# A nanobody against a Bacteroidota SnoaL-like protein

The nanobody covered a patch of helix, loop and acidic strand on its target, a SnoaL-like domain-containing protein from Bacteroidota. All complexes were modeled, so both the structures and the binding outcomes were predictions rather than measurements.

Target sequence: MNTQQVANRLVELCRQGENMQALKELYAQDIVSKEMPGSPNEVTSGIDAVIKKSEDWYASVEEYHGGEISEPVVAENHFSCTMKMDCTFKEQGRMQIEEVCVYKVNDGKITEEQFFYSMPN

Starting nanobody: EVQLVESGGGVVQPGGSLRLSCAASGFTLSSATMYWYRQAAGIERELIASIDIQNIAEYVDSVKGRFTISRDNSENTMYLQMNSLRAEDTGLYYCARRRPRETRYDDESDLEYFYWGQGTLVTVSS

Structure prediction before any mutation:
Amino acid sequence: MNTQQVANRLVELCRQGENMQALKELYAQDIVSKEMPGSPNEVTSGIDAVIKKSEDWYASVEEYHGGEISEPVVAENHFSCTMKMDCTFKEQGRMQIEEVCVYKVNDGKITEEQFFYSMPN
Amino acid sequence: EVQLVESGGGVVQPGGSLRLSCAASGFTLSSATMYWYRQAAGIERELIASIDIQNIAEYVDSVKGRFTISRDNSENTMYLQMNSLRAEDTGLYYCARRRPRETRYDDESDLEYFYWGQGTLVTVSS
């Protein structure tokens, strides 16, 4: 799969709520996942650790109220999209989350991801 | 309006199986974390299983490997498959969903913080 095909498939799966399937299908074994500088879990390496991070995130959710994912924007071996989510979290209550997601593709697999968002005070 | 209706309880011998149902209305069941609780006579309701919005289930140790949560989104219904039933599994079984948080709550097990069904009775008799 080329970068455009990977981008389209990721967005398709995420719009269907198949986020764990996207990890299984599209992510490289040596994936590096990055959050904002200074955040907990700023860098997570390896597919098992990224799966665990995602599982923990979904375990923190009480209810998903909806969201939007933009069409992907592709440049050579990178693509980006925005993701908006309206979620109630077990410990934090209801929050609206919006982030820019940037992905690097190599040999039809995502090898890097990075999320950009405003850090709360 | 949120409503939960449990069914499928009954009398079964030890080692037997039952499948409980929880029919939901007033919300999309697959969009919320859902819970199964049980209550033996004279005891507080206890959490036994949960399933999150990505269909990842967690179980307390006493039922792990014997009980399985599943959902049918087309019927907006959650199930609890109970195998290898024991006498200590006897009790009233409830499905539950947390109420939306309008204010901060500190007591996670408070009955007023959940929507409950009426319960379905499971009796495991030797």

Numbering is sequential along each chain, not by an antibody scheme. The target's patch included Gly17 to Met20, a helix bearing Glu55, Tyr58 and Ala59, a stretch from Val61 into the strand Glu62 to Tyr64, and the loop residue Lys90. Each mutant was made from and compared with the template, meaning the best design up to that point.

## The acidic strand and neighboring helix

Tyr35→Gly in CDR1 and Ile56→Leu in CDR2 together made predicted binding far weaker. In the template, Tyr35 had hydrogen-bonded to the target's Glu62, and Ile56 had rested against its Glu55. Glycine could not supply that hydrogen bond, but the mutant had no reliable pose, and neither change was tested alone.

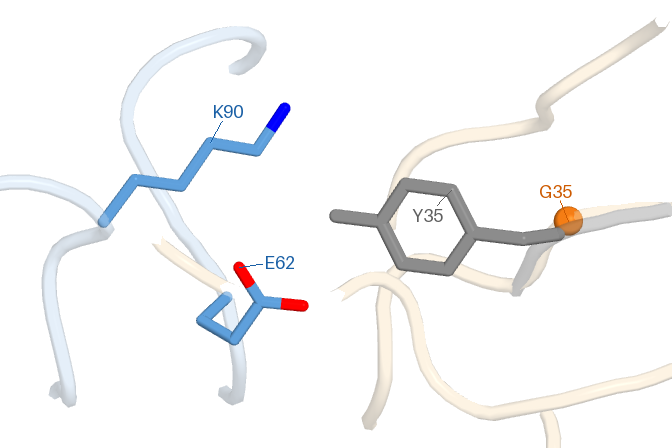
Tyr35→Gly near target Glu62 and Lys90, with the old side chain gray, the new one orange and target residues blue. Dashes in these pictures mark polar contacts in a single prediction; the text counts only contacts that most of the models share.

Asp52→Ile in CDR2 was predicted to be neutral, and the template stayed. Aspartate had touched the target's Tyr58, and the hydrophobic isoleucine also reached Ala59. Elsewhere, binder Gln54 gained contacts with target Asn19 and Met20, while binder Tyr35 lost its hydrogen bond and Ile56 its packing. These gains and losses may have canceled.

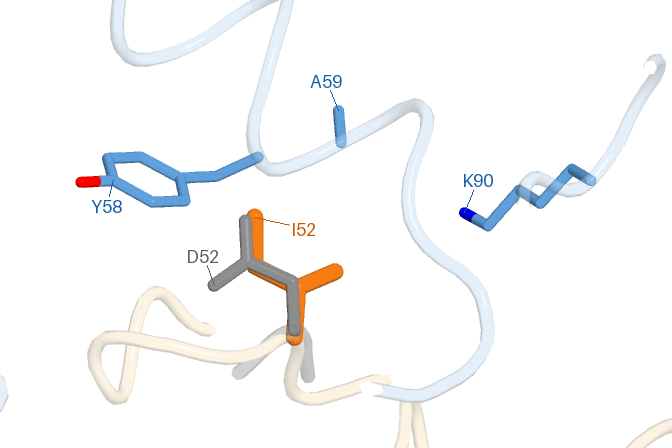
Asp52→Ile beside target Tyr58, Ala59 and Lys90.

The CDR2 pair Ile53→Glu and Gln54→Ile was predicted to be severely damaging. Ile53 had lain against the target's Tyr58 and Val61, while Gln54 had hydrogen-bonded to its Asn19 and the backbone of Gly17. No dependable complex emerged. Putting a charge on a hydrophobic patch and removing a hydrogen-bonding amide were both plausible costs.

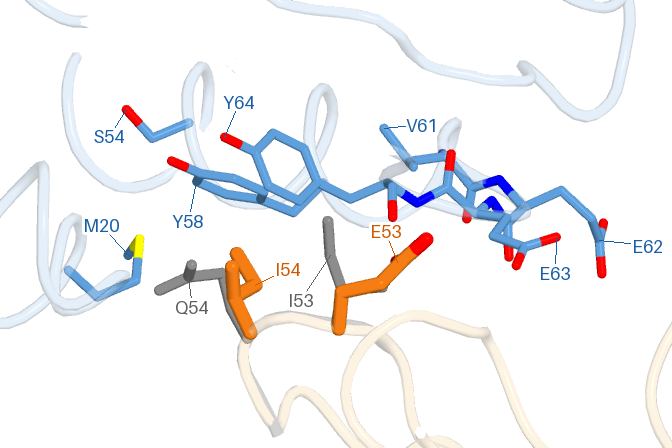
Ile53→Glu and Gln54→Ile among target Met20, Tyr58, Val61 and Tyr64.

## Backbone contacts and charged side chains

With Arg101→His in CDR3, predicted binding was much weaker. The arginine had donated a hydrogen bond to the backbone of target Lys90. Histidine, shorter and mostly uncharged, may have been unable to reach it, although the mutant's placement was too uncertain to show this.

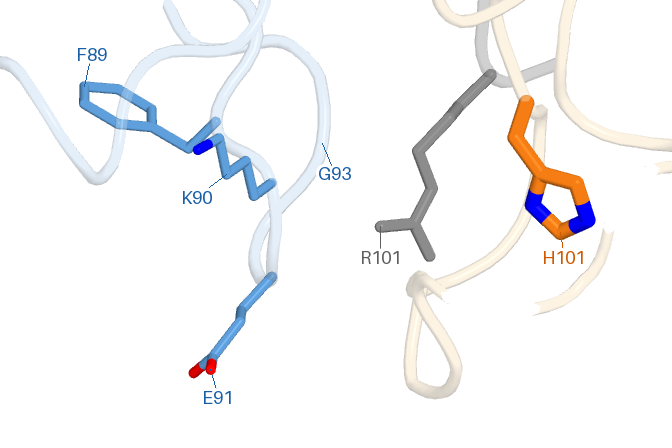
Arg101→His near target Phe89, Lys90 and Glu91.

Thr33→Arg in CDR1, combined with Asn55→Asp in CDR2, was predicted to be strongly deleterious. Thr33 had hydrogen-bonded to the target backbone at Val61 and Glu62, whereas Asn55 had no lasting contact. The mutant could not be placed reliably. Arginine may have crowded the close backbone pairing, or aspartate may have been repelled by the acidic surface.

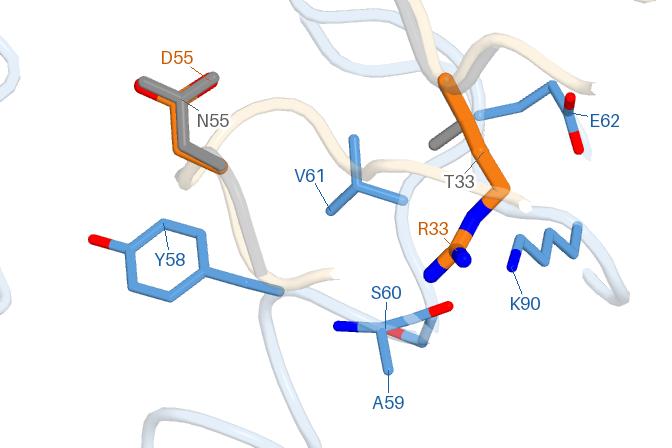
Thr33→Arg and Asn55→Asp with target Tyr58, Val61, Glu62 and Lys90.

Gln54→Ile in CDR2 and Arg97→Ala in CDR3 gave far weaker predicted binding. They removed the amide that had bonded to the target's Gly17 and Asn19, along with a salt bridge to its Glu63. With the mutant's pose unresolved and both changes made at once, the loss could not be assigned to either.

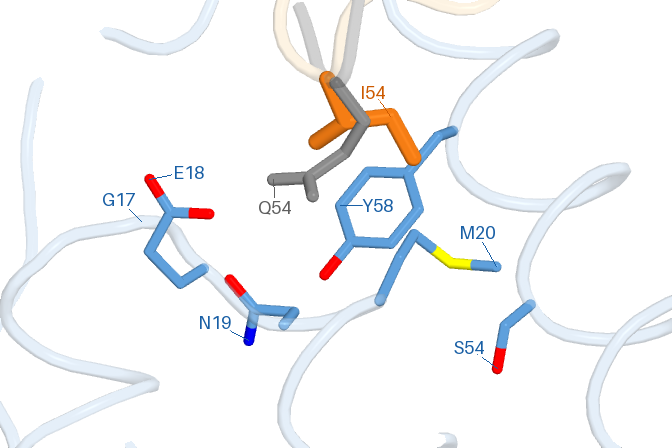
Gln54→Ile facing target Gly17, Asn19, Met20 and Tyr58.

Ala32→Arg in CDR1 and Arg104→His in CDR3 gave stronger predicted binding, and this mutant became the template. Alanine had only touched target Glu63, whereas arginine lay along both Glu62 and Glu63 and formed salt bridges with them. Binder Arg97 lost its own bridge to target Glu63, while binder Thr33 reached target Lys90 and binder Gln54 bonded to the backbone of target Met20. Position 104 had no persistent contact before or after, so charge pairing at position 32 was the likelier explanation, though it was not isolated.

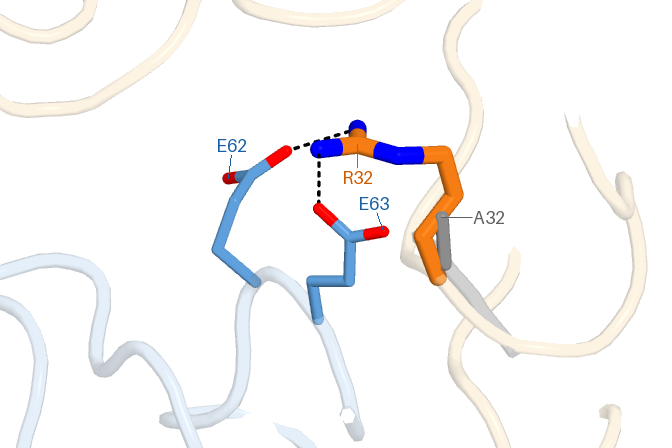
Ala32→Arg beside target Glu62 and Glu63.

## Around the target's Tyr58 and Glu62

Gln54→Trp in CDR2 was predicted to be highly damaging. In this template, glutamine had bonded to the backbone of target Gly17 and Met20 while nestling against Met20 and Tyr58. The mutant found no trustworthy pose. A bulky, rigid indole probably could not reproduce the fit of a slender amide.

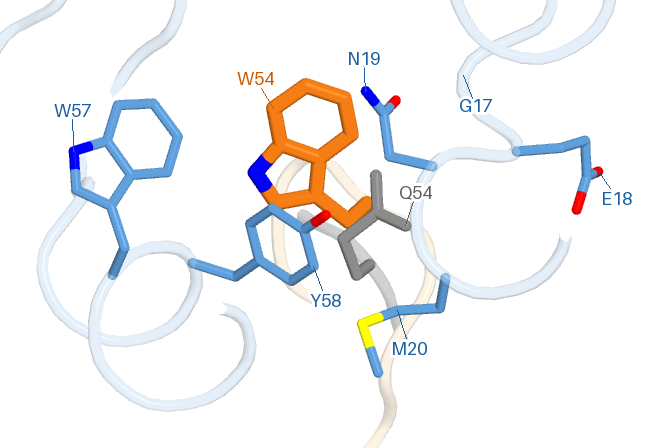
Gln54→Trp among target Gly17, Met20, Trp57 and Tyr58.

For Ser31→Tyr in CDR1 with Arg98→His in CDR3, predicted binding was much weaker. Ser31 had paired backbone to backbone with target Tyr64, and Arg98 had leaned on target Glu62. Tyrosine retained the backbone groups, but its bulk might have disturbed them, while histidine reduced the positive charge near the acid. The modeled complex was too uncertain to distinguish these possibilities.

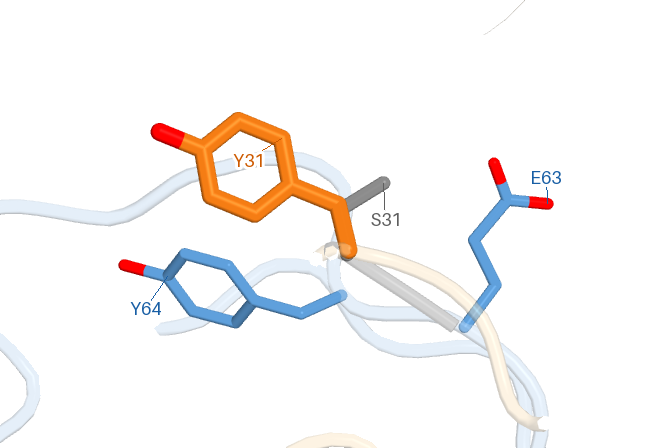
Ser31→Tyr next to target Glu63 and Tyr64.

Tyr35→His in CDR1 and Ile56→Pro in CDR2 were together predicted to be very deleterious. Tyr35 had bonded to target Glu62, while Ile56 had only grazed target Glu55. No clear binding arrangement remained. Histidine may have fallen short of the glutamate, and proline may have distorted the CDR2 backbone.

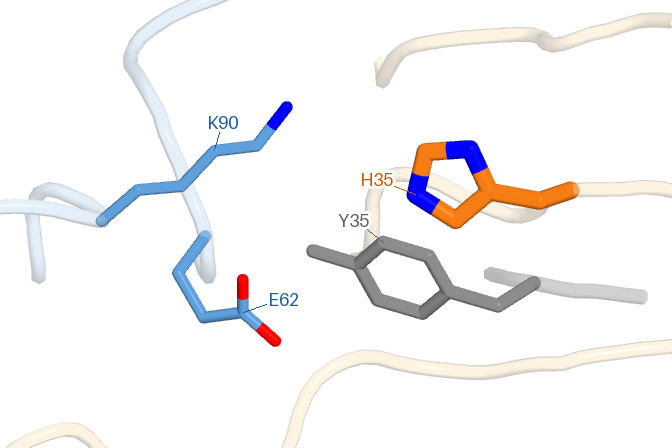
Tyr35→His near target Glu62 and Lys90.

Tyr35→Lys alone also left predicted binding far weaker. Lysine might in principle have replaced the hydrogen bond to target Glu62 with a salt bridge, yet no reliable pose formed. Positive charge was apparently insufficient at this CDR1 site. The ring may have supported the local structure, or the target's nearby Lys90 may have opposed another cation.

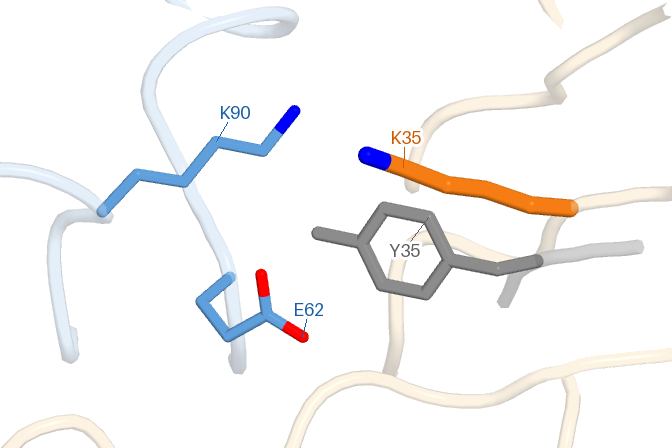
Tyr35→Lys with target Glu62 and Lys90.

A mutant carrying Ile53→Tyr in CDR2 and Arg98→Tyr in CDR3 was predicted to bind much more weakly. Isoleucine had fitted against the target's Tyr58 and Val61, and arginine against its Glu62. The new contacts could not be established, but crowding at the first site and lost charge at the second were both possible.

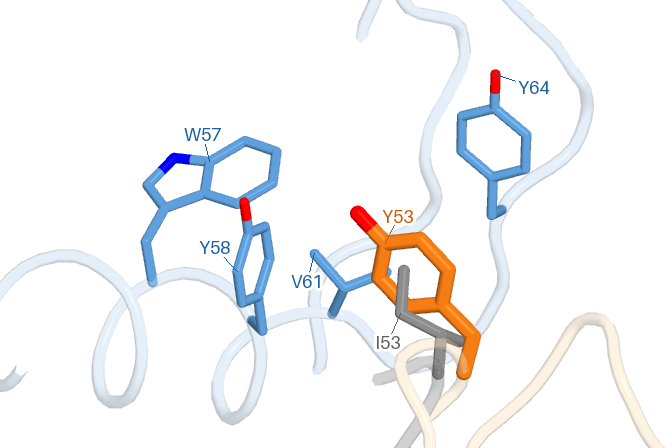
Ile53→Tyr among target Trp57, Tyr58, Val61 and Tyr64.

Pairing Gln54→His in CDR2 with Arg98→His in CDR3 was predicted to be severely deleterious. Shorter rings replaced the flexible side chains that had reached the target backbone at Gly17 and Met20 and its acidic Glu62. Lost reach could have mattered at either site, though the model gave no dependable geometry.

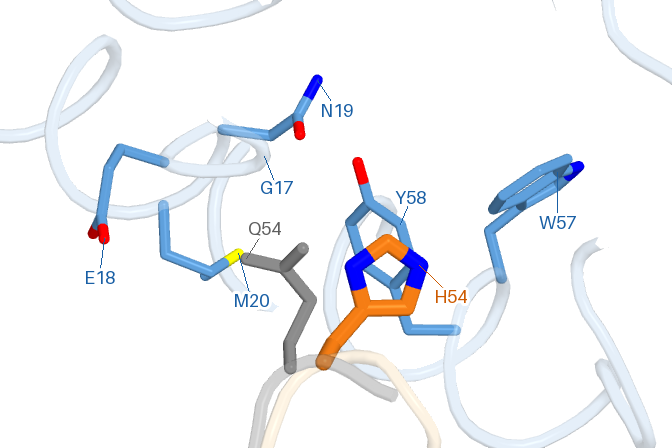
Gln54→His facing target Gly17, Asn19, Met20 and Tyr58.

## CDR1 and CDR2 across the strand and helix

Arg32→Pro in CDR1 with Ile53→Pro in CDR2 sharply weakened predicted binding. These changes removed the side chains that had bridged to target Glu62 and Glu63 and covered target Tyr58 and Val61. The nanobody no longer settled into a credible pose. Because proline restricts the backbone, either loop may also have changed shape.

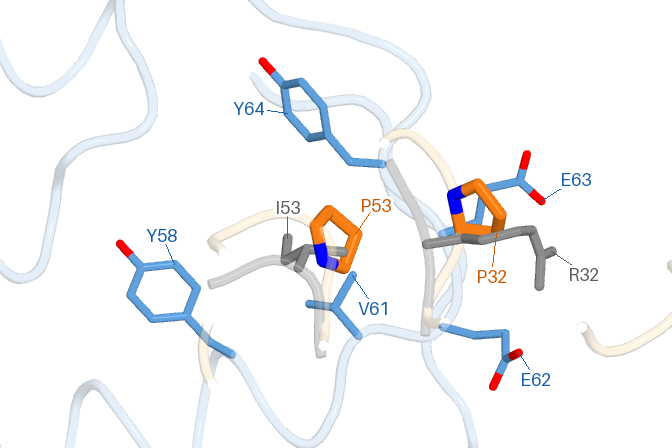
Arg32→Pro and Ile53→Pro with target Tyr58, Val61, Glu62 and Glu63.

Within CDR1, Arg32→His plus Tyr35→Trp was predicted to be strongly damaging. Both original residues had engaged target Glu62, and the arginine had also paired with Glu63. Histidine offered little charge and tryptophan lacked the hydroxyl, which might explain the result, but the mutant's contacts remained undetermined.

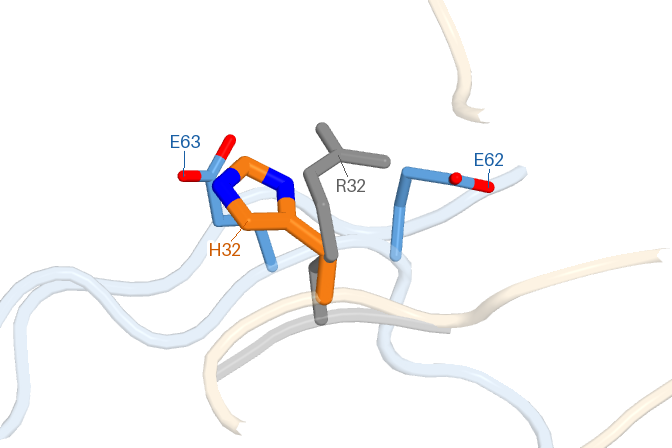
Arg32→His beside target Glu62 and Glu63.

Asp52→Gln in CDR2 was predicted to be beneficial and was carried into the template. Glutamine kept the contact with target Tyr58 and added Ala59, while binder Ile53 gained a contact with target Tyr64. Removing a negative charge near an acidic surface may have helped. However, isoleucine had also removed that charge and reached Ala59, without benefit. Glutamine may have better preserved neighboring contacts, although the two were tested on different templates.

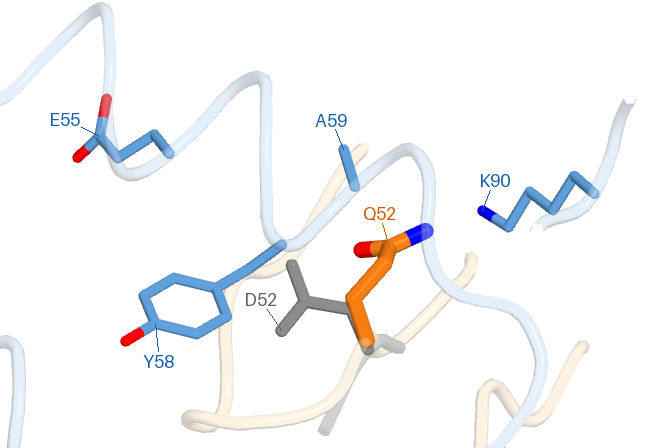
Asp52→Gln near target Glu55, Tyr58, Ala59 and Lys90.

With Arg32→His in CDR1 and Gln54→Ala in CDR2, predicted binding was far weaker. His32 still touched and hydrogen-bonded to target Glu63, but the salt bridges were gone. Ala54 touched only target Tyr58, losing glutamine's hydrogen bonds to Gly17, Asn19 and Met20. A new contact between binder Ile56 and target Tyr58 apparently could not make up for these polar losses.

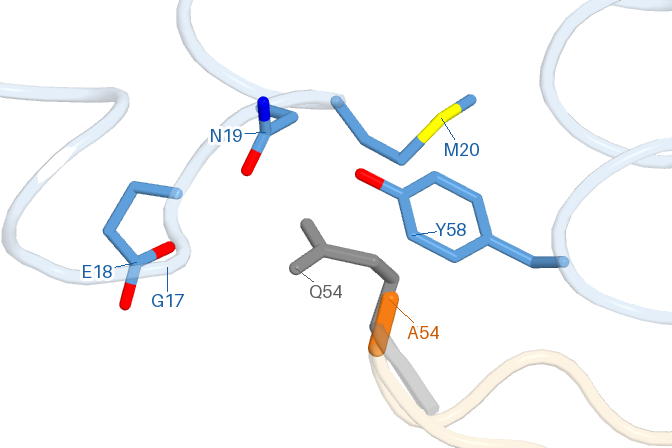
Gln54→Ala facing target Gly17, Asn19, Met20 and Tyr58.

## The CDR3 edge

Arg99→Asp and Ser109→Asp, both in CDR3, were together predicted to be advantageous and entered the template. Neither original residue had held a steady contact, and Asp109 made none. Asp99 lay close to target Glu63, a normally unfavorable meeting of like charges that did not explain the gain. However, binder Tyr35 and Pro100 now pressed against target Glu62, and binder Arg98 bonded to the backbone of target Lys90. An indirect adjustment of the loop was plausible, with neither change separately credited.

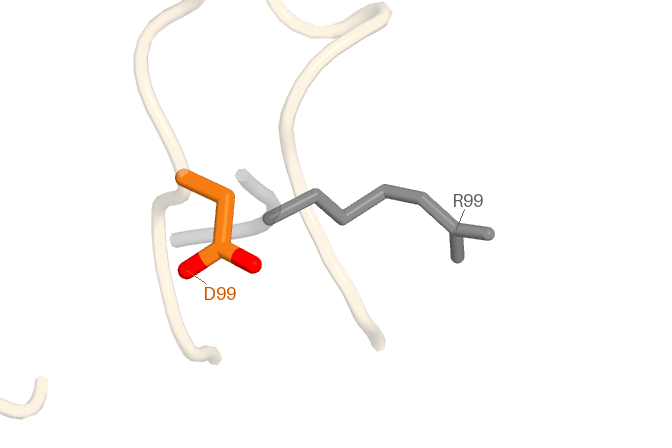
Arg99→Asp in close-up, with no target residue near enough to be drawn.

## The whole interface

The best design carried Ala32→Arg, Asp52→Gln, Arg99→Asp, Arg104→His and Ser109→Asp. Its predicted binding was far stronger than that of the starting nanobody, and its interface was modeled with confidence.

Final nanobody: EVQLVESGGGVVQPGGSLRLSCAASGFTLSSRTMYWYRQAAGIERELIASIQIQNIAEYVDSVKGRFTISRDNSENTMYLQMNSLRAEDTGLYYCARRDPRETHYDDEDDLEYFYWGQGTLVTVSS

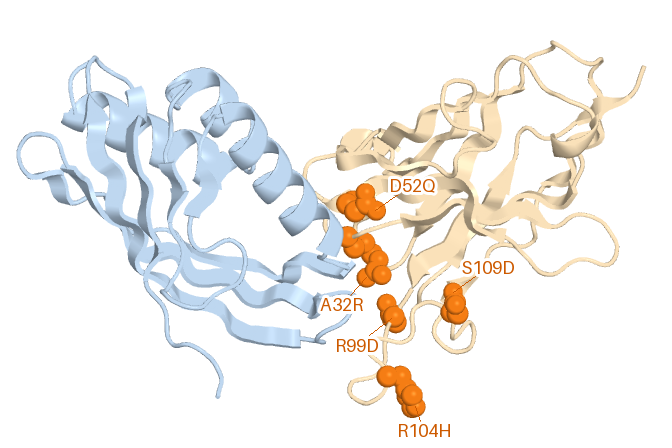
The final complex, with the target pale blue, the binder pale orange and side chains that differ from the start as orange spheres.

Along the target's acidic strand, the predictions favored a binder with arginine at position 32 to pair with Glu62 and Glu63. They also favored keeping the binder's small Ser31 and Thr33 for backbone pairing, and its Tyr35 for a hydrogen bond to target Glu62. In CDR2, they favored neutral, polar Gln52 against the helix, hydrophobic Ile53 on target Tyr58, Val61 and Tyr64, and the Gln54 amide against target Gly17, Asn19 and Met20. In CDR3, long, positive side chains were preferred at positions 98 and 101, although Arg101 was not among the final contacts.

The clearest changes to avoid were Tyr35→Lys, Gln54→Trp and Arg101→His, each predicted to be highly damaging alone. Prolines in CDR1 or CDR2, bulky residues at positions 31 and 33, and a charge or ring at position 53 were disfavored only in combination with other changes. Overall, the predictions favored positive charge placed where it could reach the target's glutamates, rather than a more positive binder in general.